# Reshaping a minibinder for a thioredoxin family protein

The target is a thioredoxin family protein from Actinomycetota.

Target sequence: MDITILHVPDCPNLDVARVRVREALDGLDLTASVREIEVTSAAEAARLGMAGSPTVLVDGRDPFGGQTPSVACRLYRNGTSVDGAPSVAALVEVLAS

Starting binder sequence: NNAFKYYFIVDGDNIQFMGKQGLEELKKKNPGLSDEEIEKEFLKMVPEDVREEVKKQLEKMKQ

Predicted complex (target, then binder):
Amino acid sequence: MDITILHVPDCPNLDVARVRVREALDGLDLTASVREIEVTSAAEAARLGMAGSPTVLVDGRDPFGGQTPSVACRLYRNGTSVDGAPSVAALVEVLAS
Amino acid sequence: NNAFKYYFIVDGDNIQFMGKQGLEELKKKNPGLSDEEIEKEFLKMVPEDVREEVKKQLEKMKQ
Repeated sequence: MDITILHVPDCPNLDVARVRVREALDGLDLTASVREIEVTSAAEAARLGMAGSPTVLVDGRDPFGGQTPSVACRLYRNGTSVDGAPSVAALVEVLAS
Repeated sequence: NNAFKYYFIVDGDNIQFMGKQGLEELKKKNPGLSDEEIEKEFLKMVPEDVREEVKKQLEKMKQ
């Protein structure tokens, strides 16, 4: 299992995304390769599949339904709450699938 | 044809917005456009039940 975190330079939500990915993996007792790739242009975003920063790819696919590549800031909806990274619960659901 | 489309993407749960620099570019290209108008147009695209939370995130990005 390969996990890639795509982000823009100085993304304020990268640390949160990184921590939540680790928490989800630990909660599932999963071993995964996790890497972070800095994306600096719309062309790179389209080529790599970054639908706003941060984007989390699982085996090269965006499980949170990002369809429009961009270097914009991405928000994640969890019920009625919103913040700049997927919730641990959402990551657990995606990784357990 | 909506000029905001280059700065905001809202498609179901996929919510993206350009940060402080992108918002300044939007205002530069649209000099009569106030912060209140930008916020109003963006929030129209956002599902109603999460608008207040999205508004908070937009304010964080302006800093």

Every structure here is a prediction, and the effect of each edit is inferred from computation rather than measured.

## The binder's strands and the contacts around them

Binder Ile15, in strand 2, pairs its backbone with target Leu75 and rests against it, while binder Val54, in helix 3, touches target Leu75 and Val82. Is I15V+V54E predicted to give a stronger binder, a weaker binder or no change?

A much weaker binder, with no reliable predicted pose, so the starting design stays. Shortening one hydrophobic side chain and charging another probably leaves target Leu75 poorly covered.

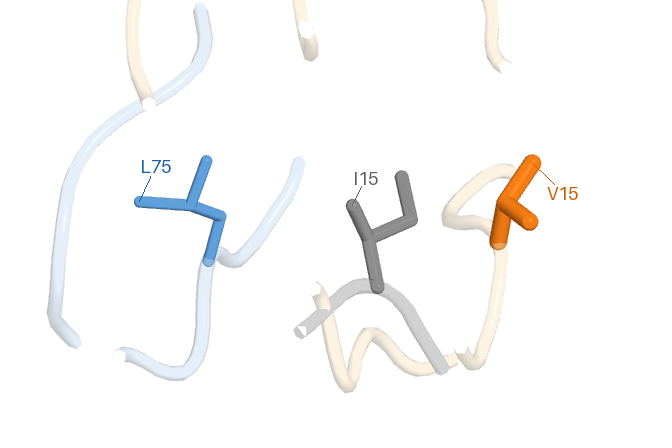
I15V beside target Leu75, with the old side chain gray, the new one orange and the target blue. The close-ups each come from a single predicted structure, whose polar contacts are dashed; the description keeps to bonds found in a majority of the models.

Binder Met18 lies against target Ala72, while binder Asn1 and Lys5 make no lasting contact. What does N1S+K5S+M18R do to predicted binding strength?

Predicted strength increases, and these edits carry forward. The serines make no lasting contact, and Arg18 only grazes target Ala72. Binder Asn14 gains a hydrogen bond to the backbone of target Phe64, and binder Glu53 reaches target Leu75 and Asp83. Other contacts are lost, however, so the gain has no clear explanation.

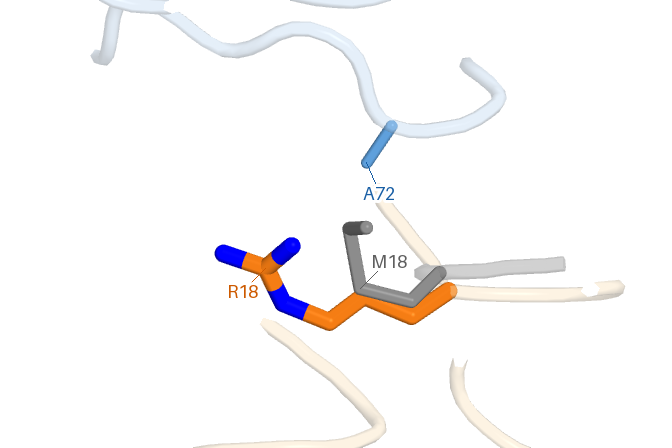
M18R beside target Ala72.

Binder Gln16 hydrogen-bonds to target Ser70 and the backbones of Ala51 and Thr68. Binder Gln57 hydrogen-bonds to target Asn13 and touches Leu75. Is Q16M+Q57E predicted to be better than the best design so far, worse or tied?

Worse, and the candidate is dropped. Met16 lies against target Ala51 and Arg74, and Glu57 still touches target Leu75, but the hydrogen bonds are gone. A likely reason is that neither new side chain can donate one as glutamine does.

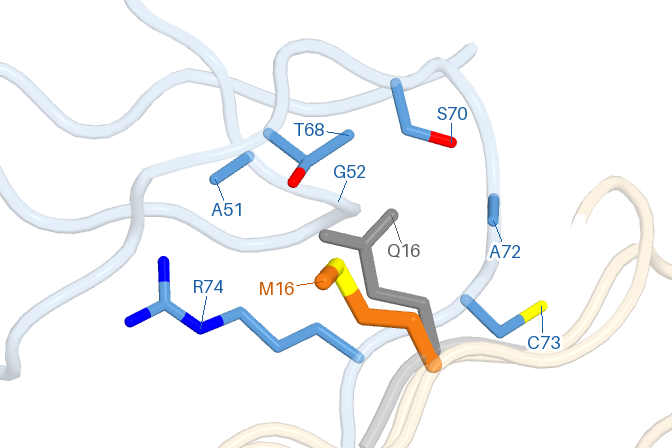
Q16M among target Ala51, Thr68, Ser70 and Arg74.

Binder Ile9, in strand 1, rests on target Thr68, while binder Val46 sits in a loop without lasting contact. What verdict describes the predicted consequence of I9N+V46G?

Improvement, and both edits are kept. Asn9 only brushes target Thr68. Binder Ile15 and Val50 now meet target Leu75 in place of binder Glu53 and Gln57, and binder Asn14 trades its bond to target Phe64 for contact with Gly66. The binder may be settling differently, though neither edit can be credited alone.

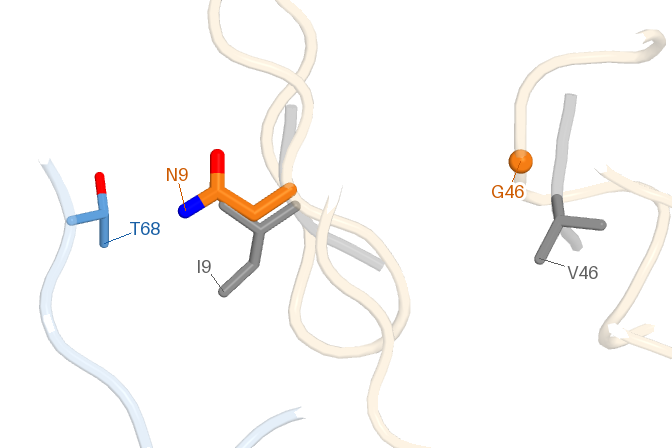
I9N+V46G, shown with target Thr68.

Binder Asp11 skims target Gln67 and Thr68, and binder Met61 skims target Cys73. Is predicted binding impaired by D11L+M61L?

No, it is predicted to be enhanced, making this the best design so far. Leu11 rests on target Gln67 and Leu61 on target Pro12, with binder Asn14 and Lys60, respectively, joining them. Firmer packing at these outer sites plausibly explains the gain.

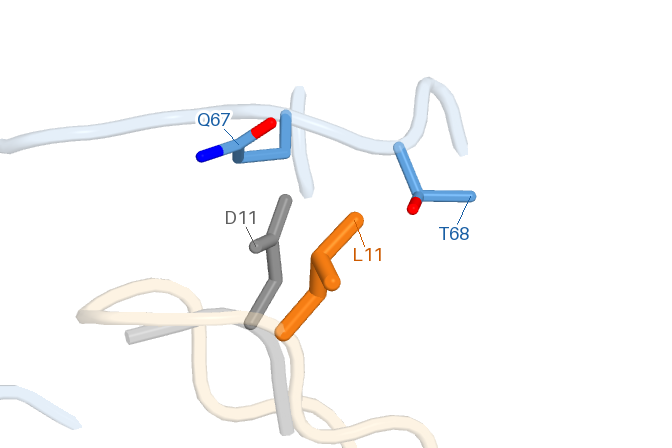
D11L beside target Gln67 and Thr68.

## Polar contacts of helix 3 and strand 2

Binder Asp49 forms a salt bridge with target Arg77, and binder Gln57 hydrogen-bonds to target Asn13 while touching Leu75. Where does the prediction place D49E+Q57N: stronger, weaker or unchanged?

Far weaker, with no dependable pose, and the edits are discarded. Each preserves its chemical group but changes its reach by one carbon, suggesting that length matters at one or both sites.

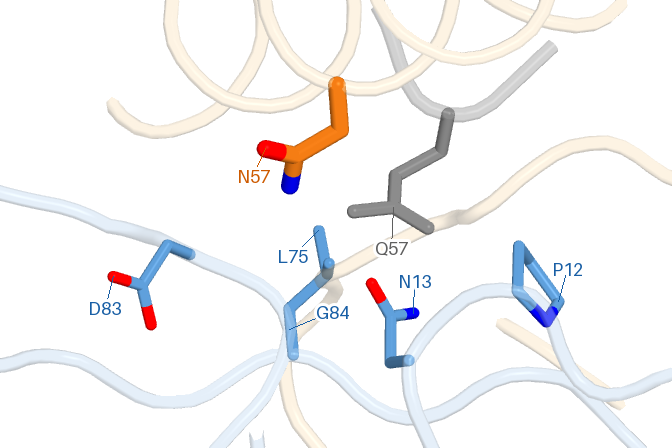
Q57N on the earlier design's pose, near target Pro12, Asn13 and Leu75.

Binder Asn14 hydrogen-bonds to the backbones of target Ala51, Gln67 and Thr68, and binder Gln16 to target Ala51, Thr68 and Ser70. Binder Glu53 lies across target Leu75, Val82 and Asp83. How does N14S+Q16N+E53R affect modelled binding strength?

It decreases sharply, so the best design so far stands. No credible complex emerges. The shorter polar side chains may fall short of the target's loops, and the charge reversal could add to the cost.

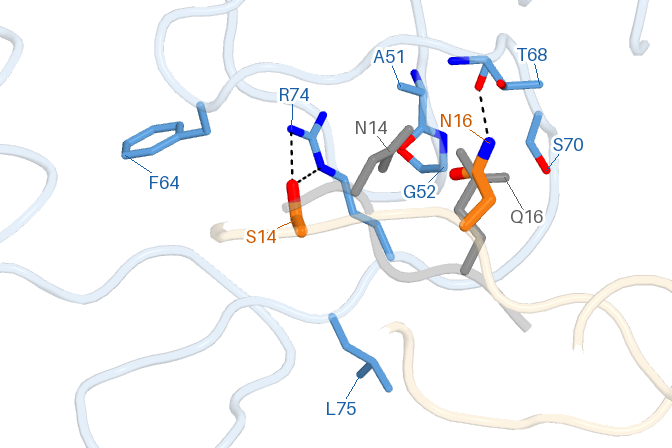
N14S+Q16N near target Ala51, Thr68 and Ser70.

## The surface around target Cys73 and Leu75

Binder Phe17 pairs its backbone with target Cys73 and covers both Cys73 and Leu75, while binder Leu11 touches target Gln67. Which tag fits the prediction for L11D+F17K: better, worse or tie?

Worse by a wide margin, with no trustworthy pose, and neither edit is kept. Earlier designs accommodate Asp11, so exchanging the aromatic ring for a charged chain is the likelier cause.

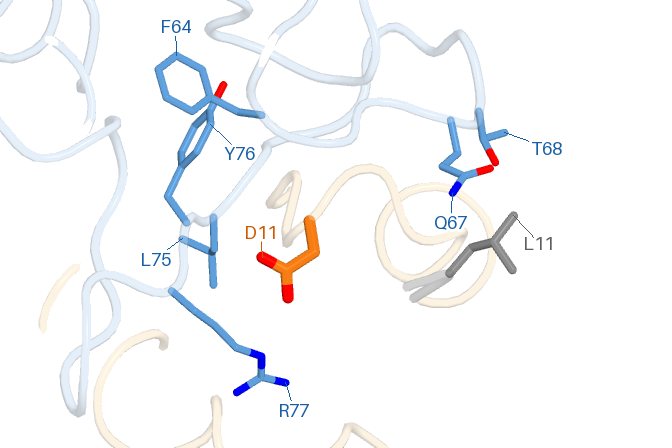
L11D on the earlier design's pose, near target Gln67 and Thr68.

Binder Ile15, still paired with target Leu75, now touches Arg77 as well. Binder Leu61 rests on target Pro12. What is the expected binding consequence of I15L+L61Q?

Decline, and a steep one. The candidate cannot be placed with confidence and is set aside. Leucine lacks the branching near the backbone that suits isoleucine to a strand, and polar glutamine may be a poorer partner for a proline ring.

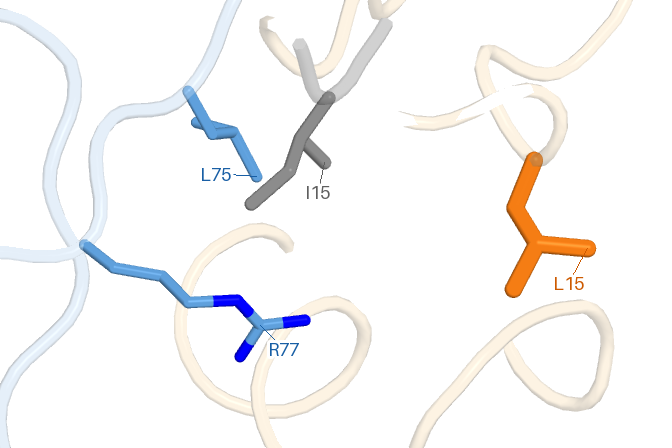
I15L on the earlier design's pose, beside target Leu75 and Arg77.

## Helix 3 along target Arg77 and Val82

Binder Asp49 pairs with the charge of target Arg77, and binder Glu53 spans target Leu75, Val82 and Asp83. Does D49Y+E53F impair predicted binding?

Yes, severely, and the candidate is dropped with its pose unresolved. Tyrosine cannot supply the salt bridge, and the bulky rings may also crowd this face of the helix.

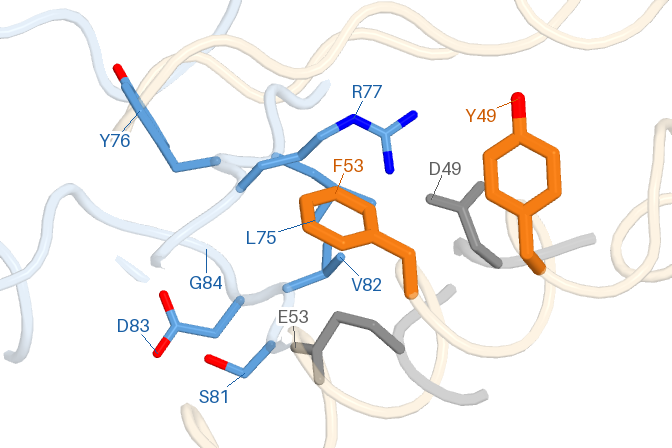
D49Y+E53F on the earlier design's pose, near target Leu75, Arg77 and Val82.

The same binder residues, Asp49 at target Arg77 and Glu53 over target Val82 and its neighbors, change in D49E+E53V. Is the modelled binder stronger, weaker or unchanged?

Much weaker, without a reliable pose, so both original residues stay. Retaining the charge at position 49 is not enough here. The longer acid may misalign the salt bridge, or valine, a poor helix former, may fail to replace Glu53.

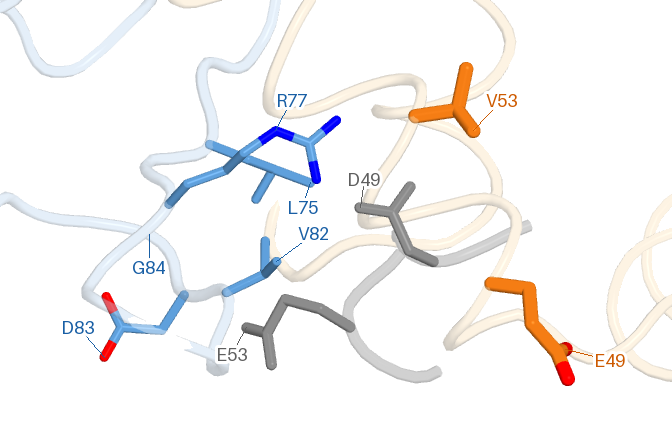
D49E+E53V on the earlier design's pose, near target Arg77, Val82 and Asp83.

Binder Asp13, in a loop, now only grazes target Phe64 and Gly65, while binder Glu53 meets target Leu75, Val82 and Asp83. What impact does D13E+E53Q have on computed binding strength?

It falls greatly, leaving no convincing complex, and the edits are not kept. The contacts do not explain so large a loss from such mild changes, although the negative charge at position 53 may matter.

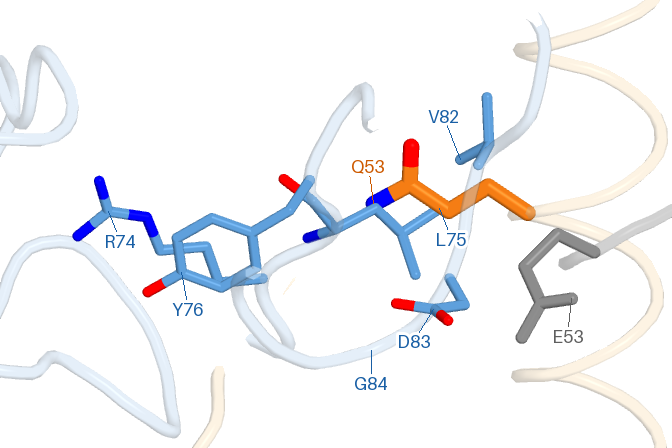
E53Q on the earlier design's pose, near target Leu75, Val82 and Asp83.

Binder Val50 touches target Val82, binder Glu53 covers target Leu75, Val82 and Asp83, and binder Val54 lightly brushes target Leu75. Is V50D+E53K+V54M predicted to be better, worse or tied?

Far worse, and the candidate is discarded with no settled placement. A new charge beside target Val82, a reversed charge and a longer side chain could each disturb the helix's fit.

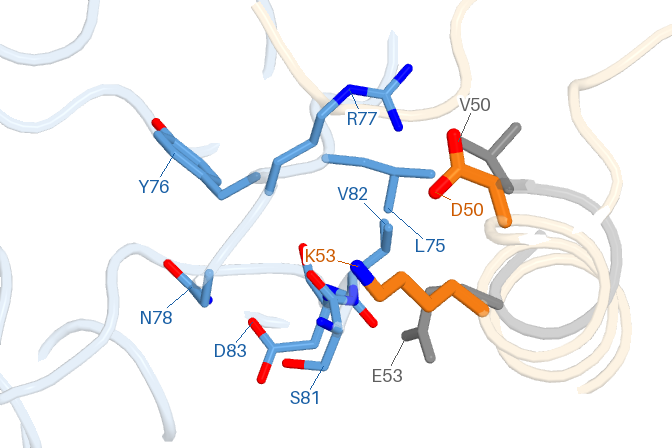
V50D+E53K on the earlier design's pose, near target Leu75, Arg77 and Val82.

Binder Glu53 and Gln57 both touch target Leu75, and the glutamine also hydrogen-bonds to target Asn13. Which verdict sums up predicted binding after E53Y+Q57W?

Decline, a large one, so the best design so far remains. Tyr53 takes over the bond to target Asn13 and touches Leu75, Asp83 and Gly84, but Trp57 hardly reaches target Pro12. Binder Leu11 loses target Gln67, and binder Asn14 loses its bonds to target Ala51 and Gln67. The rings may shift the binder at the expense of its strands.

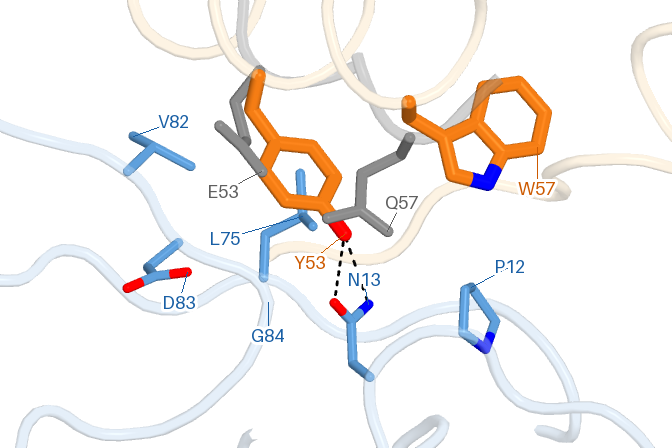
E53Y+Q57W among target Pro12, Asn13, Leu75 and Asp83.

## Strand 2 and the target's loops

Binder Asn14 bonds to the backbones of target Ala51, Gln67 and Thr68, while binder Glu53 lies on target Leu75, Val82 and Asp83. Is binding expected to be impaired by N14Q+E53R?

Yes, greatly. No dependable pose is predicted, and the candidate is dropped. A longer amide may not fit the same backbone sites, but E53R also appears in an earlier large loss and could be responsible.

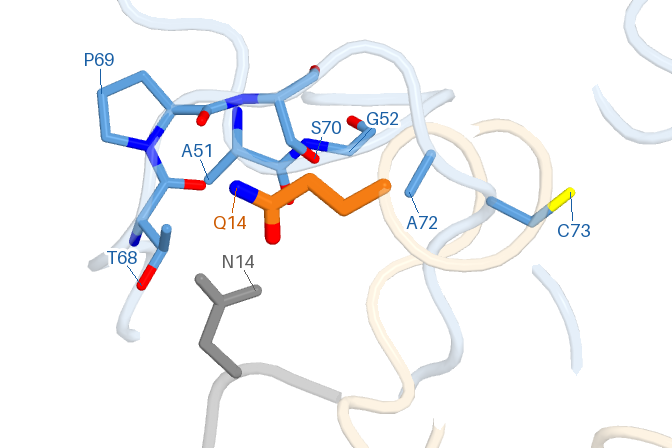
N14Q on the earlier design's pose, near target Ala51, Thr68 and Ser70.

Binder Leu11 meets target Gln67, and binder Phe17 covers target Cys73 and Leu75. Does the prediction sort L11K+F17D as stronger, weaker or unchanged?

Far weaker, with no clear bound arrangement, and neither edit stays. Charges of either sign at position 17 now accompany large losses, suggesting a need for hydrophobic cover, though position 11 changes in both candidates.

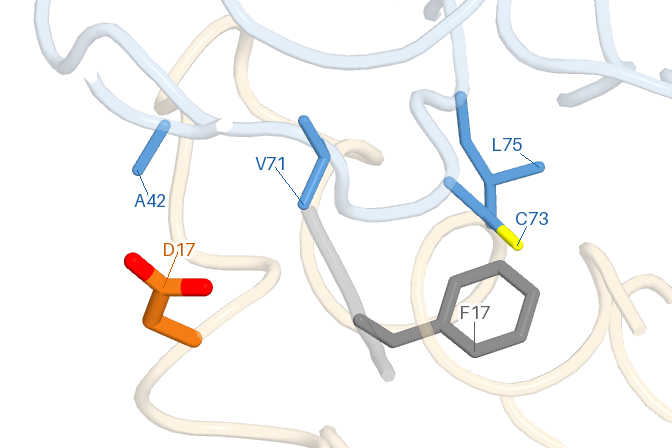
F17D on the earlier design's pose, beside target Cys73 and Leu75.

Binder Asn14 hydrogen-bonds to the target's loop backbones, binder Arg18 grazes target Ala72, and binder Asp49 pairs with target Arg77. What happens to predicted binding strength with N14L+R18I+D49N?

It drops steeply, and the candidate, lacking a credible pose, is set aside. Leucine's side chain cannot hydrogen-bond and asparagine cannot form a salt bridge. These losses probably matter more than the light contact at position 18.

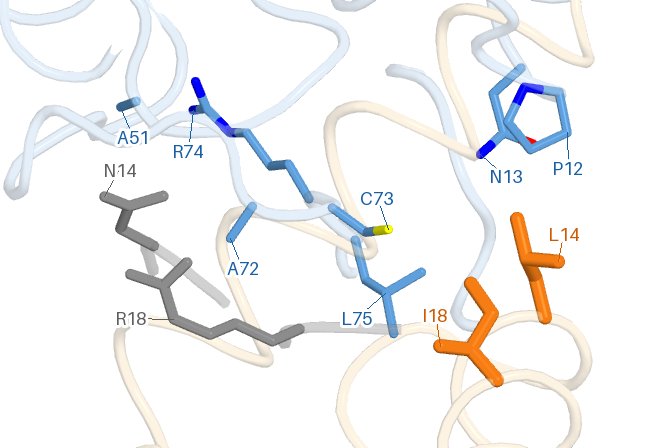
N14L+R18I near target Ala51, Ala72 and Cys73.

## The interface as a whole

The best design overall carries N1S+K5S+I9N+D11L+M18R+V46G+M61L. It is predicted to bind far better than the start, and its interface is modelled with confidence.

Final binder sequence: SNAFSYYFNVLGDNIQFRGKQGLEELKKKNPGLSDEEIEKEFLKMGPEDVREEVKKQLEKLKQ

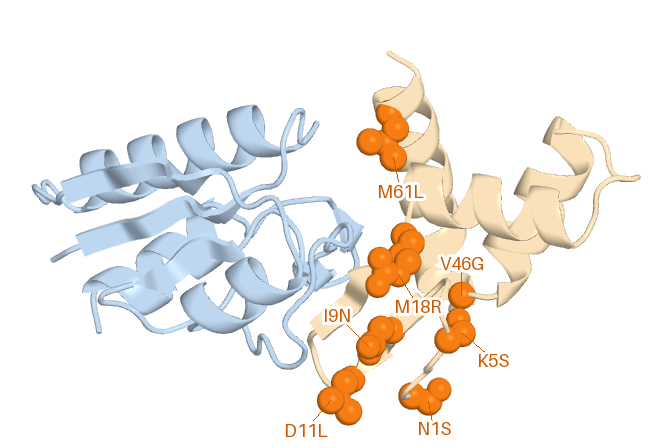
The final complex, with the target pale blue, the binder pale orange and side chains that differ from the start as orange spheres.

Because every candidate combines edits, preferences at single positions remain inferences. The predictions favor a binder strand that pairs with the backbone of target Cys73 and Leu75 and covers them with branched Ile15 and aromatic Phe17. On that strand, the amides Asn14 and Gln16 suit hydrogen bonding to the loops around target Ala51 and Thr68.

On helix 3, they favor short, acidic Asp49 for target Arg77, small, hydrophobic Val50 for target Val82, Glu53 across target Leu75, Val82 and Asp83, and the long amide of Gln57 for target Asn13. At the margins, leucines at binder positions 11 and 61 suit target Gln67 and Pro12, with binder Lys60 reaching target Pro12 and Asn13.

The predictions argue against charges at binder positions 17, 50 and 54, bulky rings at 49, 53 and 57, and replacing Glu53. Even small changes in the length or branching of the central contact residues accompany large predicted losses.